The target is a probable bacterial nicotinate-nucleotide adenylyltransferase.

Target sequence: MRIAIMGGTFNPIHYGHLRIAEEAREALSLDKVVFMPANIAPHKTESPALPEARTEMIRLSIAGNRFFEVSDIEIKRGGRSFTIDTLRALKENDKSLDISLIIGNDSFNDITTWCEYESIFELSSFIVVERPGYPVKKPGEVLPVELARKFWYDAGKGMFLNSFGTTLTYLSTTLMDIASSDLRAKVREGASVRYMLPDPVIEYIQKTGLYK

Starting nanobody, numbered sequentially along the chain: QVQLVESGGGSVQAGGSLRLSCAASGYTVKDSIEGWFRQAPGKEREGVAALITKTGRTYYADSVKGRFTVSLDNAKNTVYLQMNSLKPEDTALYYCAAVRYASYGLLDLEEYDYWGQGTQVTVSA

Folding the sequences together gives this model.
Amino acid sequence: MRIAIMGGTFNPIHYGHLRIAEEAREALSLDKVVFMPANIAPHKTESPALPEARTEMIRLSIAGNRFFEVSDIEIKRGGRSFTIDTLRALKENDKSLDISLIIGNDSFNDITTWCEYESIFELSSFIVVERPGYPVKKPGEVLPVELARKFWYDAGKGMFLNSFGTTLTYLSTTLMDIASSDLRAKVREGASVRYMLPDPVIEYIQKTGLYK
Amino acid sequence: QVQLVESGGGSVQAGGSLRLSCAASGYTVKDSIEGWFRQAPGKEREGVAALITKTGRTYYADSVKGRFTVSLDNAKNTVYLQMNSLKPEDTALYYCAAVRYASYGLLDLEEYDYWGQGTQVTVSA
Repeated sequence: MRIAIMGGTFNPIHYGHLRIAEEAREALSLDKVVFMPANIAPHKTESPALPEARTEMIRLSIAGNRFFEVSDIEIKRGGRSFTIDTLRALKENDKSLDISLIIGNDSFNDITTWCEYESIFELSSFIVVERPGYPVKKPGEVLPVELARKFWYDAGKGMFLNSFGTTLTYLSTTLMDIASSDLRAKVREGASVRYMLPDPVIEYIQKTGLYK
Repeated sequence: QVQLVESGGGSVQAGGSLRLSCAASGYTVKDSIEGWFRQAPGKEREGVAALITKTGRTYYADSVKGRFTVSLDNAKNTVYLQMNSLKPEDTALYYCAAVRYASYGLLDLEEYDYWGQGTQVTVSA
């Protein structure tokens, strides 16, 4: 079973997230895309919406798409969410999973700041979504030399392969200039967020009073 | 115990400059990710700048690009935010923050484990 994980805060989820996930699913013929809201320690006055609310907004937004799922695995685990721990848990539960991570090229360019990032390449492929304003960097430009030389480009497949048996694919998607922080600001100001995220999510935000 | 202490805030006229300092103790800044955030009255705290100290790589919010510069002094275990060409819109309480590992966004406040108490910057028209 070939799945991709789209991690993040999703505070809230919006069409920018949904469009990227759908285009990645189509381009790579994935069986599923799993949205994984991060577990985030609360701040006194500046906490994101509660994990249950963020999860519910995702569920509402993906309703009717048989390829999309939401998982609260990171929330239930508690503590700071590290991607390597999530990958180990998923592989332990089903060793046959073929896992890809969907991330932006901005995040990929800084992958060496991720906890145990070398091990992430052993357990997961990457789908790097190209975003304007950040350079698109190849493995040799991002990774230390010892790790970088384990990667090579396969023109027939249109992707990088590596000695771990995982892959690295760069993908151009429809660009949507939508940011969750801008949406939260609009809600606080009483401005409309219609057409930037699904109506059921807007209704949920209004009913619960989130972001005011 | 990790502690972050901001200083260097104050009042300045539009077009002026200030340099904020973030003195760190309980860890070495050379092996961390250091961020600057700000909060104007009635608004959410927002990311302003970030520095990956090991590589020197920097990030800036669009609203401050070209005007603000983050830098590091390893000997003093201190991170700086140089703020030039200040505007009234820059008026806010400024916080420094730190984390050992990133996940998704270096200007997202959720990524940071340790926070200072803030220093006020006021820019008059």

All structures and effects described here are predictions from a structural model and have not been checked by experiment.

## Design 1: position 109

For binding to the target, L109T is predicted to be detrimental. In the starting nanobody, Leu109 of the CDR3 loop rests against the target's Glu46. With threonine there, the model cannot place the binder reliably, so the new contacts are unknown. The shorter, more polar side chain may cover Glu46 less well. The starting nanobody remains the parent sequence on which further edits are made.

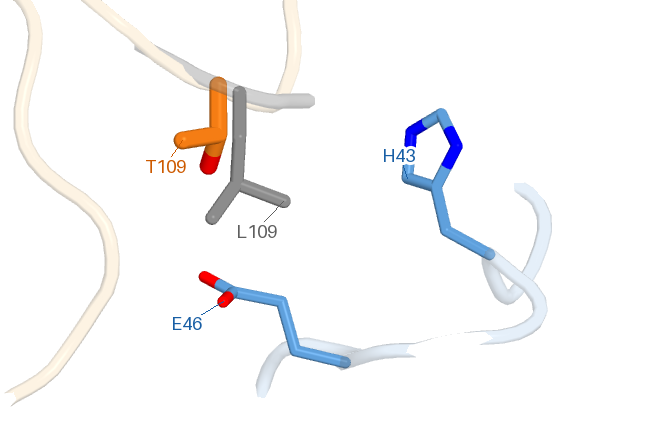
L109T near the target's His43 and Glu46, with the old side chain in gray, the new one in orange and target residues in blue. Here and below, any dashes link polar atoms that lie close in one sampled model; the text goes by what most predictions agree on, which may be fewer bonds.

## Design 2: positions 104 and 110

If Y104G and E110D are made, the binder is expected to bind the target better. Both lie in CDR3. Tyr104 lies against the target's Gly7, Gly8 and Trp114, whereas Gly104 only grazes Ser107 and Trp114. The binder's Asp110 keeps the contact that glutamate makes with target Ile40, while binder Arg57 loses a hydrogen bond to the backbone of target Asn109.

These contacts do not explain the gain. Removing the bulky ring may let the loop settle more comfortably, but neither edit can be credited alone. Both enter the parent sequence.

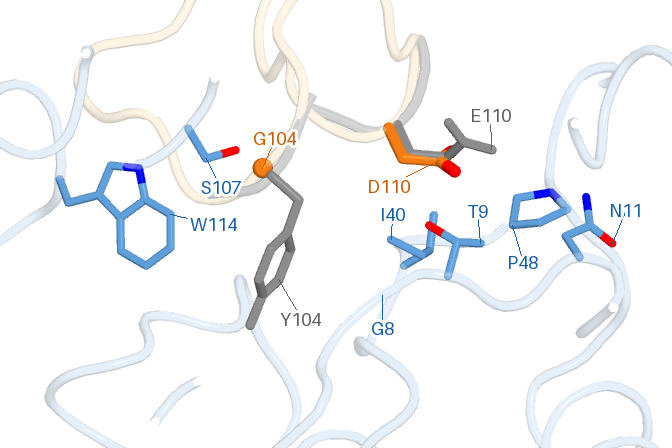
Y104G and E110D, with target residues including Ile40, Ser107 and Trp114.

## Design 3: positions 106 and 111

Once L106H and E111W are introduced, the modelled interaction with the target weakens sharply. In the parent's CDR3, Leu106 lightly touches target Asp110, and the backbone of Glu111 hydrogen-bonds to target Arg80. The variant has no dependable bound arrangement. A large tryptophan could disturb that backbone bond, or histidine could fit poorly where leucine sits. Neither edit is kept.

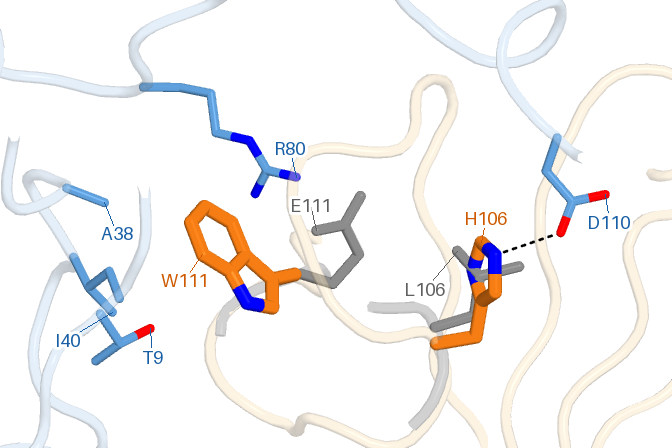
L106H and E111W, with target residues including Ile40, Arg80 and Asp110.

## Design 4: positions 52 and 101

For binding, I52T together with Y101E is predicted to be highly detrimental. Ile52 in CDR2 leans on the target's Asp110 and Thr113, and Tyr101 in CDR3 lies against its Phe82 and Cys115. Both edits make a packing side chain more polar, and the model no longer settles on a complex. A charged glutamate seems a poor partner for the nonpolar Phe82, although Thr52 may share the blame. The parent sequence stands.

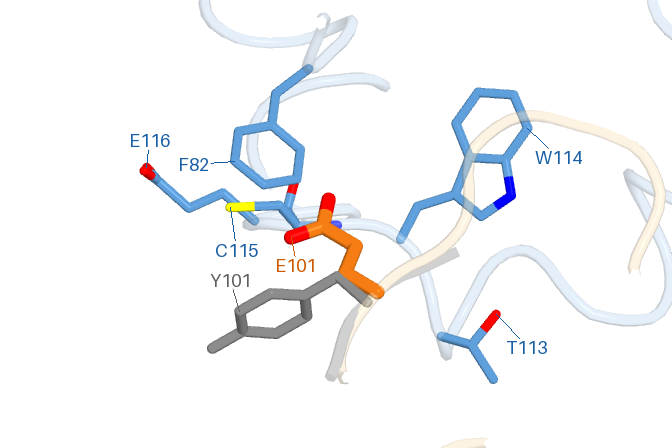
Y101E, laid onto the parent's pose, near the target's Phe82, Trp114 and Cys115.

## Design 5: position 111

If E111V is made, the binder is predicted to bind better. This CDR3 residue hydrogen-bonds to target Arg80 through its backbone, and valine preserves the bond. Elsewhere, the binder's Asp110 gains a hydrogen bond to target Thr9, and its Asp113 now packs against Arg80. Valine branches close to the backbone and favors extended conformations, so it may steady this stretch in a shape that suits its neighbors. Val111 joins the parent sequence.

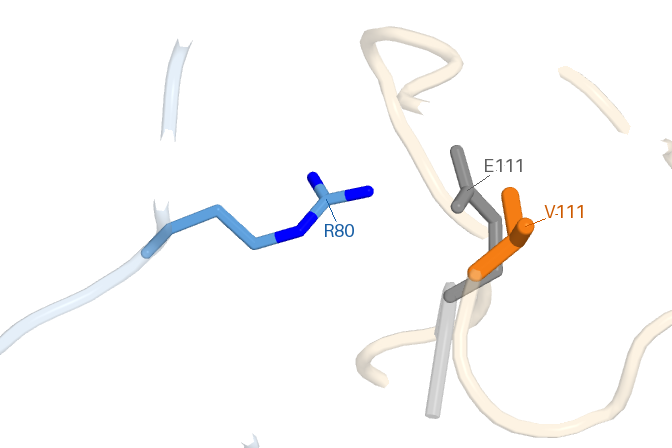
E111V beside the target's Arg80.

## Design 6: positions 103 and 104

Once S103P and G104S are introduced, the computed interaction becomes much weaker. In the parent's CDR3, Ser103 hydrogen-bonds to target Arg80, and Gly104 brushes the target's Ser107 and Trp114. No trustworthy placement emerges for the variant. Proline removes the serine hydroxyl and restricts the backbone, while replacing glycine takes away more freedom next door, so the loop may be unable to adopt its bound shape. Both edits are dropped.

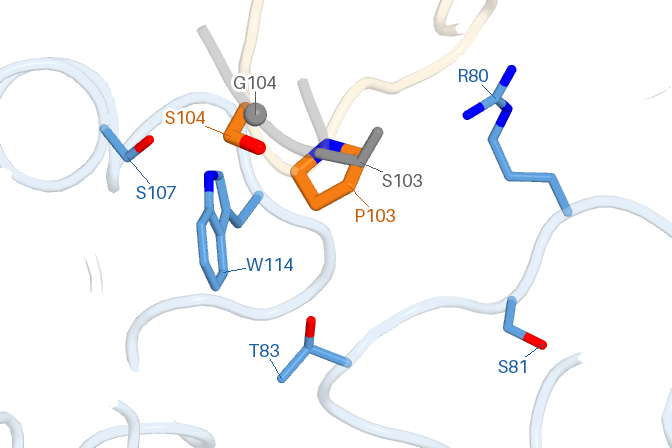
S103P and G104S, with target residues including Arg80, Ser107 and Trp114.

## Design 7: positions 100 and 102

For binding to the target, R100Q with A102F is expected to be strongly detrimental. Arg100 in CDR3 has only a glancing contact with target Thr113. Its neighbor Ala102 sits against that threonine and forms a backbone-to-backbone hydrogen bond with it. Such a close approach probably leaves little room for a phenyl ring, but the variant's position is too uncertain to show this, and the lost arginine may also matter. The parent sequence is unchanged.

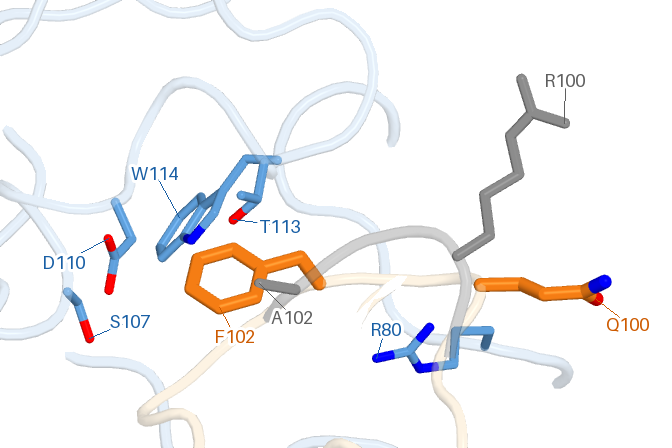
R100Q and A102F, laid onto the parent's pose, near the target's Arg80, Thr113 and Trp114.

## Design 8: position 111

If V111D is made, the binder is predicted to bind far worse. The backbone of Val111 bonds to target Arg80, but with aspartate the model finds no convincing complex. An acid near an arginine looks attractive, yet the parent's bond does not use the side chain. Charge alone is unlikely to explain the loss, since the original glutamate is tolerated. Aspartate holds its charge closer to the main chain and may favor a different local shape. Val111 stays.

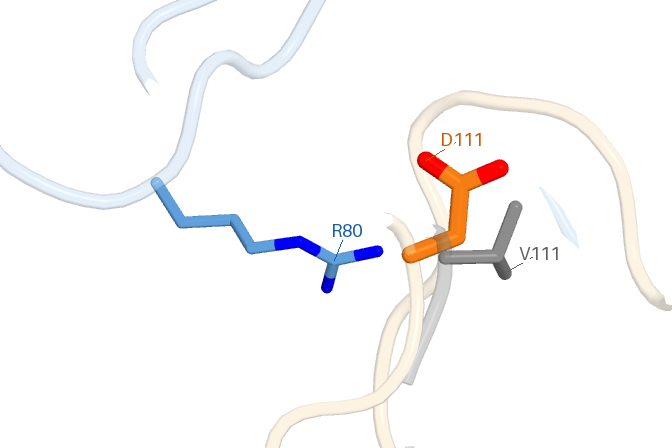
V111D, laid onto the parent's pose, beside the target's Arg80.

## Design 9: position 105

Once G105P is introduced, the modelled interaction strengthens. Glycine and proline at this CDR3 position both just skim the target's Asp106 and Ser107, so new contacts do not account for the gain. Glycine is the most flexible residue and proline the most constrained, and a loop already held near its bound shape gives up less freedom on binding. That is a plausible explanation here. Pro105 becomes part of the parent sequence.

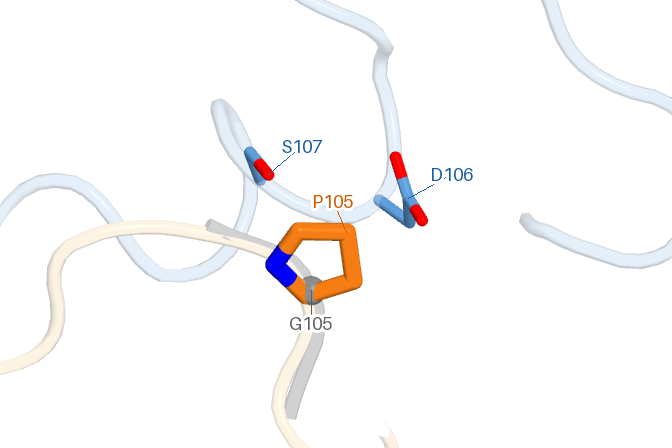
G105P near the target's Asp106 and Ser107.

## Design 10: position 114

For binding to the target, Y114F is predicted to be roughly neutral. Neither tyrosine nor phenylalanine at this CDR3 position makes a lasting contact with the target. The edit keeps the ring and removes only a hydroxyl that has no evident role at the interface. The parent sequence retains Tyr114.

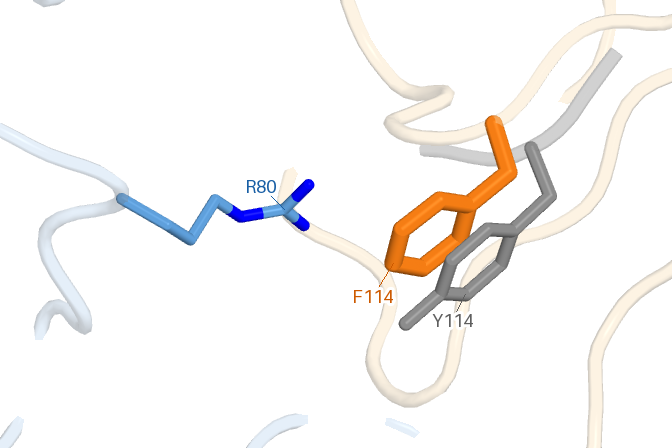
Y114F, shown with the target's Arg80.

## Design 11: positions 57 and 110

If R57S and D110L are made, the binder is expected to bind much worse. Arg57 in CDR2 forms a salt bridge with target Asp110, though it also lies near the like charge of target Lys137. Ser57 has no stable target contact. In CDR3, replacing the binder's Asp110 with leucine gives up the hydrogen bond to target Thr9, keeps the Ile40 contact, and adds packing on Pro48 and a backbone bond to Arg80.

Binder Ser103 also gains contact with Arg80, but Tyr101 comes away from target Phe82. The losses apparently outweigh the gains, though the two edits cannot be separated. Neither is carried forward.

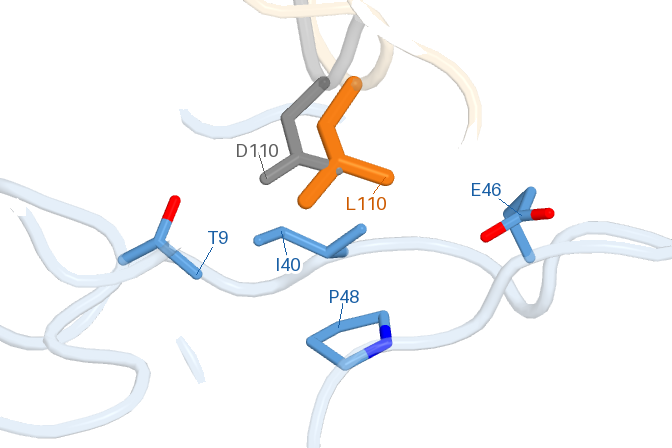
D110L among the target's Thr9, Ile40, Glu46 and Pro48.

## Design 12: positions 101 and 102

Once Y101M and A102L are introduced, the predicted interaction weakens greatly, and the binder cannot be positioned with confidence. Methionine lacks the flat ring that Tyr101 lays against the target's Phe82 and Cys115. Leucine adds bulk where Ala102 closely approaches target Thr113. Either change could unseat this part of CDR3, and the parent sequence keeps both original residues.

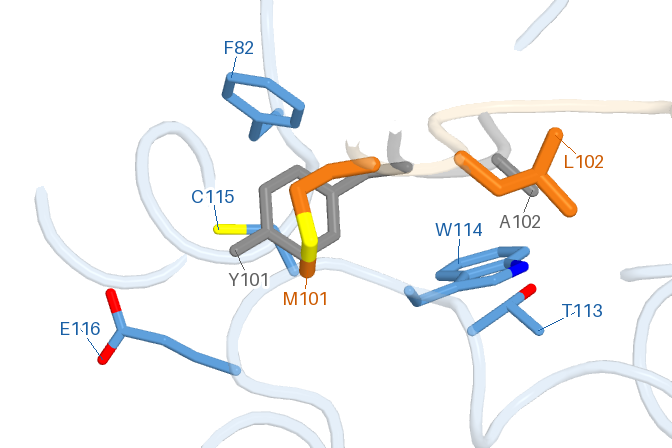
Y101M and A102L, with target residues including Phe82, Thr113 and Cys115.

## Design 13: positions 59 and 103

For binding, Y59K combined with S103D is predicted to be beneficial. In CDR2, Tyr59 hydrogen-bonds to target Asp110 and packs against it and Tyr134. Lys59 replaces these contacts with a salt bridge to that aspartate. In CDR3, Ser103 in the current parent hardly reaches target Trp114, whereas Asp103 nestles against Phe82 and Trp114 and hydrogen-bonds to the backbones of Thr83 and Cys115.

A carboxylate is a good acceptor for backbone NH groups, which may explain this fit. Binder Tyr101 and Ala102 also gain backbone bonds to target Arg80, although Ala102 stops packing on Thr113. Both edits enter the parent sequence, and the credit belongs to the pair.

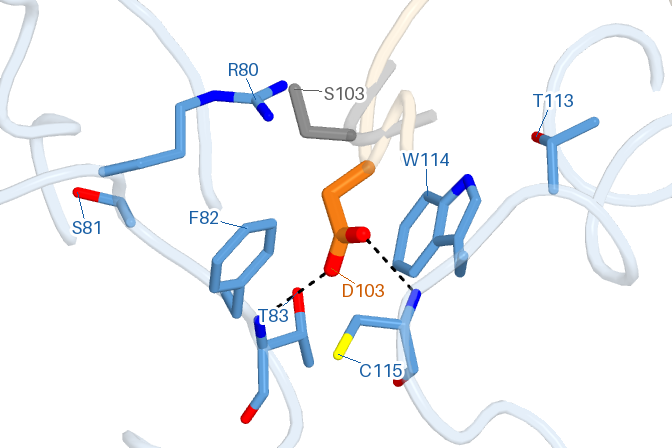
S103D, with target residues including Phe82, Thr83, Trp114 and Cys115.

## Design 14: positions 103 and 105

If D103S and P105V are made, the binder is predicted to bind far worse. Ser103 hydrogen-bonds to target Arg80 but gives up the aspartate's contacts with Phe82, Thr83, Trp114 and Cys115. Val105, like proline, only lightly touches the target around Ser107. Binder Ala102 regains its packing on target Thr113 and loses its backbone bond to Arg80. The result is consistent with Asp103 anchoring the loop and Pro105 shaping it, without showing which matters more. Both remain in the parent sequence.

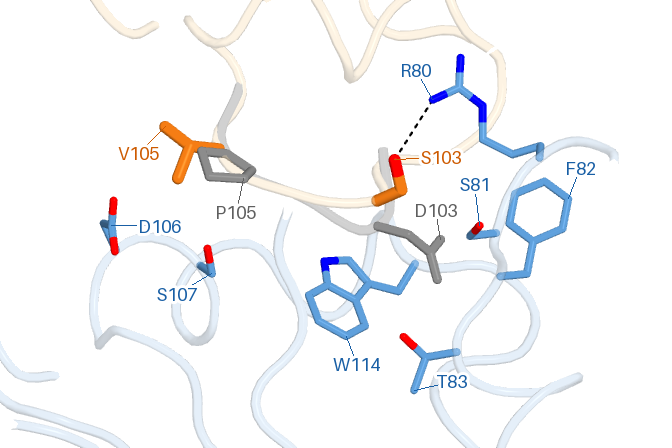
D103S and P105V, with target residues including Arg80, Phe82, Thr83, Ser107 and Trp114.

## Design 15: position 33

Once I33V is introduced, the modelled interaction persists at about the same strength. Valine is one carbon smaller than isoleucine, and both pack against target Thr113 from CDR1. Elsewhere, binder Lys59 gains contact with target Tyr134, while framework Glu44 loses its packing on target Arg188. Either branched, nonpolar side chain seems sufficient, and the parent sequence keeps Ile33.

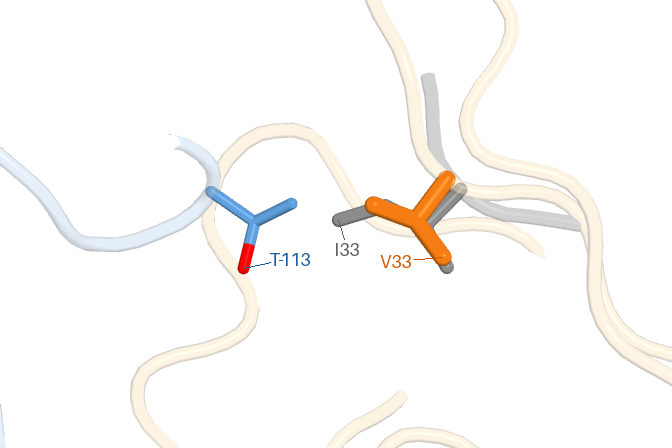
I33V beside the target's Thr113.

## Design 16: positions 52 and 110

For binding to the target, I52P with D110F is expected to be beneficial. In CDR2, Pro52 keeps isoleucine's contact with target Thr113 but not with target Asp110. In CDR3, the binder's Asp110 bonds to target Thr9 and touches Ile40. Phe110 gives up the bond and spreads across Ile40, Glu46, Ser47 and Pro48. Meanwhile, binder Arg57 trades its salt bridge with target Asp110 for a hydrogen bond to the backbone of Glu141.

The broad ring may cover this target loop better than aspartate or the leucine of design 11, but each change at 110 comes with another edit, so its own effect is uncertain. Both edits are carried forward.

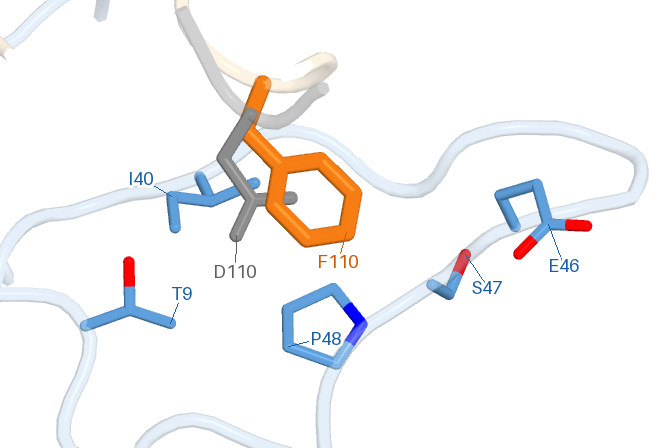
D110F among the target's Thr9, Ile40, Glu46, Ser47 and Pro48.

## Design 17: position 102

If A102L is made, the binder is predicted to bind much worse. Leu102 keeps the backbone pairing with target Thr113 and adds backbone bonds to Thr113 and Trp114, but loses alanine's bond to Arg80. Binder Asp103 gains a hydrogen bond to target Thr83, and Lys59 moves its salt bridge from target Asp110 to Asp106. The larger side chain appears to shift the binder into a poorer fit despite the new bonds. This single edit supports the suspicion that bulk at 102 contributes to the losses in designs 7 and 12. Ala102 stays.

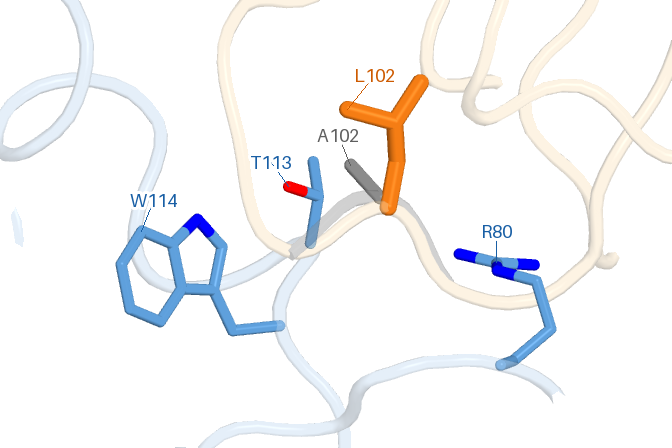
A102L near the target's Arg80, Thr113 and Trp114.

## What the predictions favor

The best sequence is design 16, which is predicted to bind far better than the starting nanobody and has a confidently modelled interface. It carries I52P, Y59K, S103D, Y104G, G105P, E110F and E111V.

Final sequence: QVQLVESGGGSVQAGGSLRLSCAASGYTVKDSIEGWFRQAPGKEREGVAALPTKTGRTKYADSVKGRFTVSLDNAKNTVYLQMNSLKPEDTALYYCAAVRYADGPLLDLFVYDYWGQGTQVTVSA

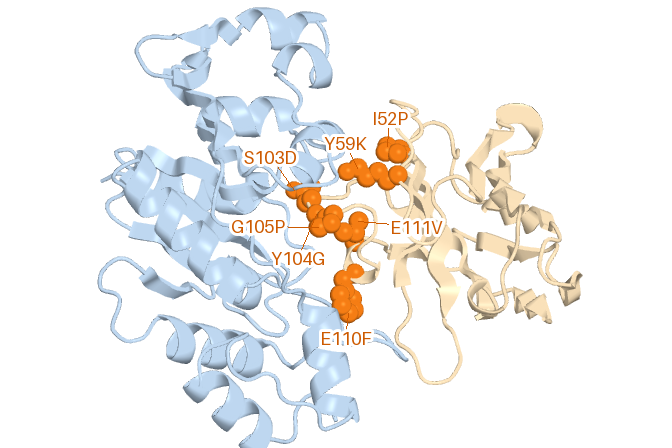
The final complex, with the target in pale blue, the binder in pale orange and side chains that differ from the start as orange spheres.

CDR3 carries much of the interface. The predictions favor tyrosine at 101 against the target's Phe82 and Cys115, a small alanine at 102, and aspartate at 103 to bond with the target backbone at Thr83 and Cys115. Glycine at 104 and proline at 105 probably help shape the loop. Further along, the favored residues are nonpolar: Leu109 against target Glu46, Phe110 over Ile40 and Pro48, and Val111. Target Arg80 is held by the binder's backbone at 101, 102 and 111 and by a salt bridge from Asp113.

Outside CDR3, compact nonpolar residues at 33 and 52 meet target Thr113, Lys59 pairs with target Asp110, and Arg57 bonds to the backbone of Glu141 and Val142. In the framework, whose residues are never varied here, Glu44 pairs with the target's Arg184 and Arg188, while Gln39 and Arg45 bond to its Glu46.

The clearest changes to avoid are bulk at 102, threonine at 109 and aspartate at 111. Replacing Tyr101 or Arg57, or putting proline at 103, also looks risky, although that evidence comes only from paired edits.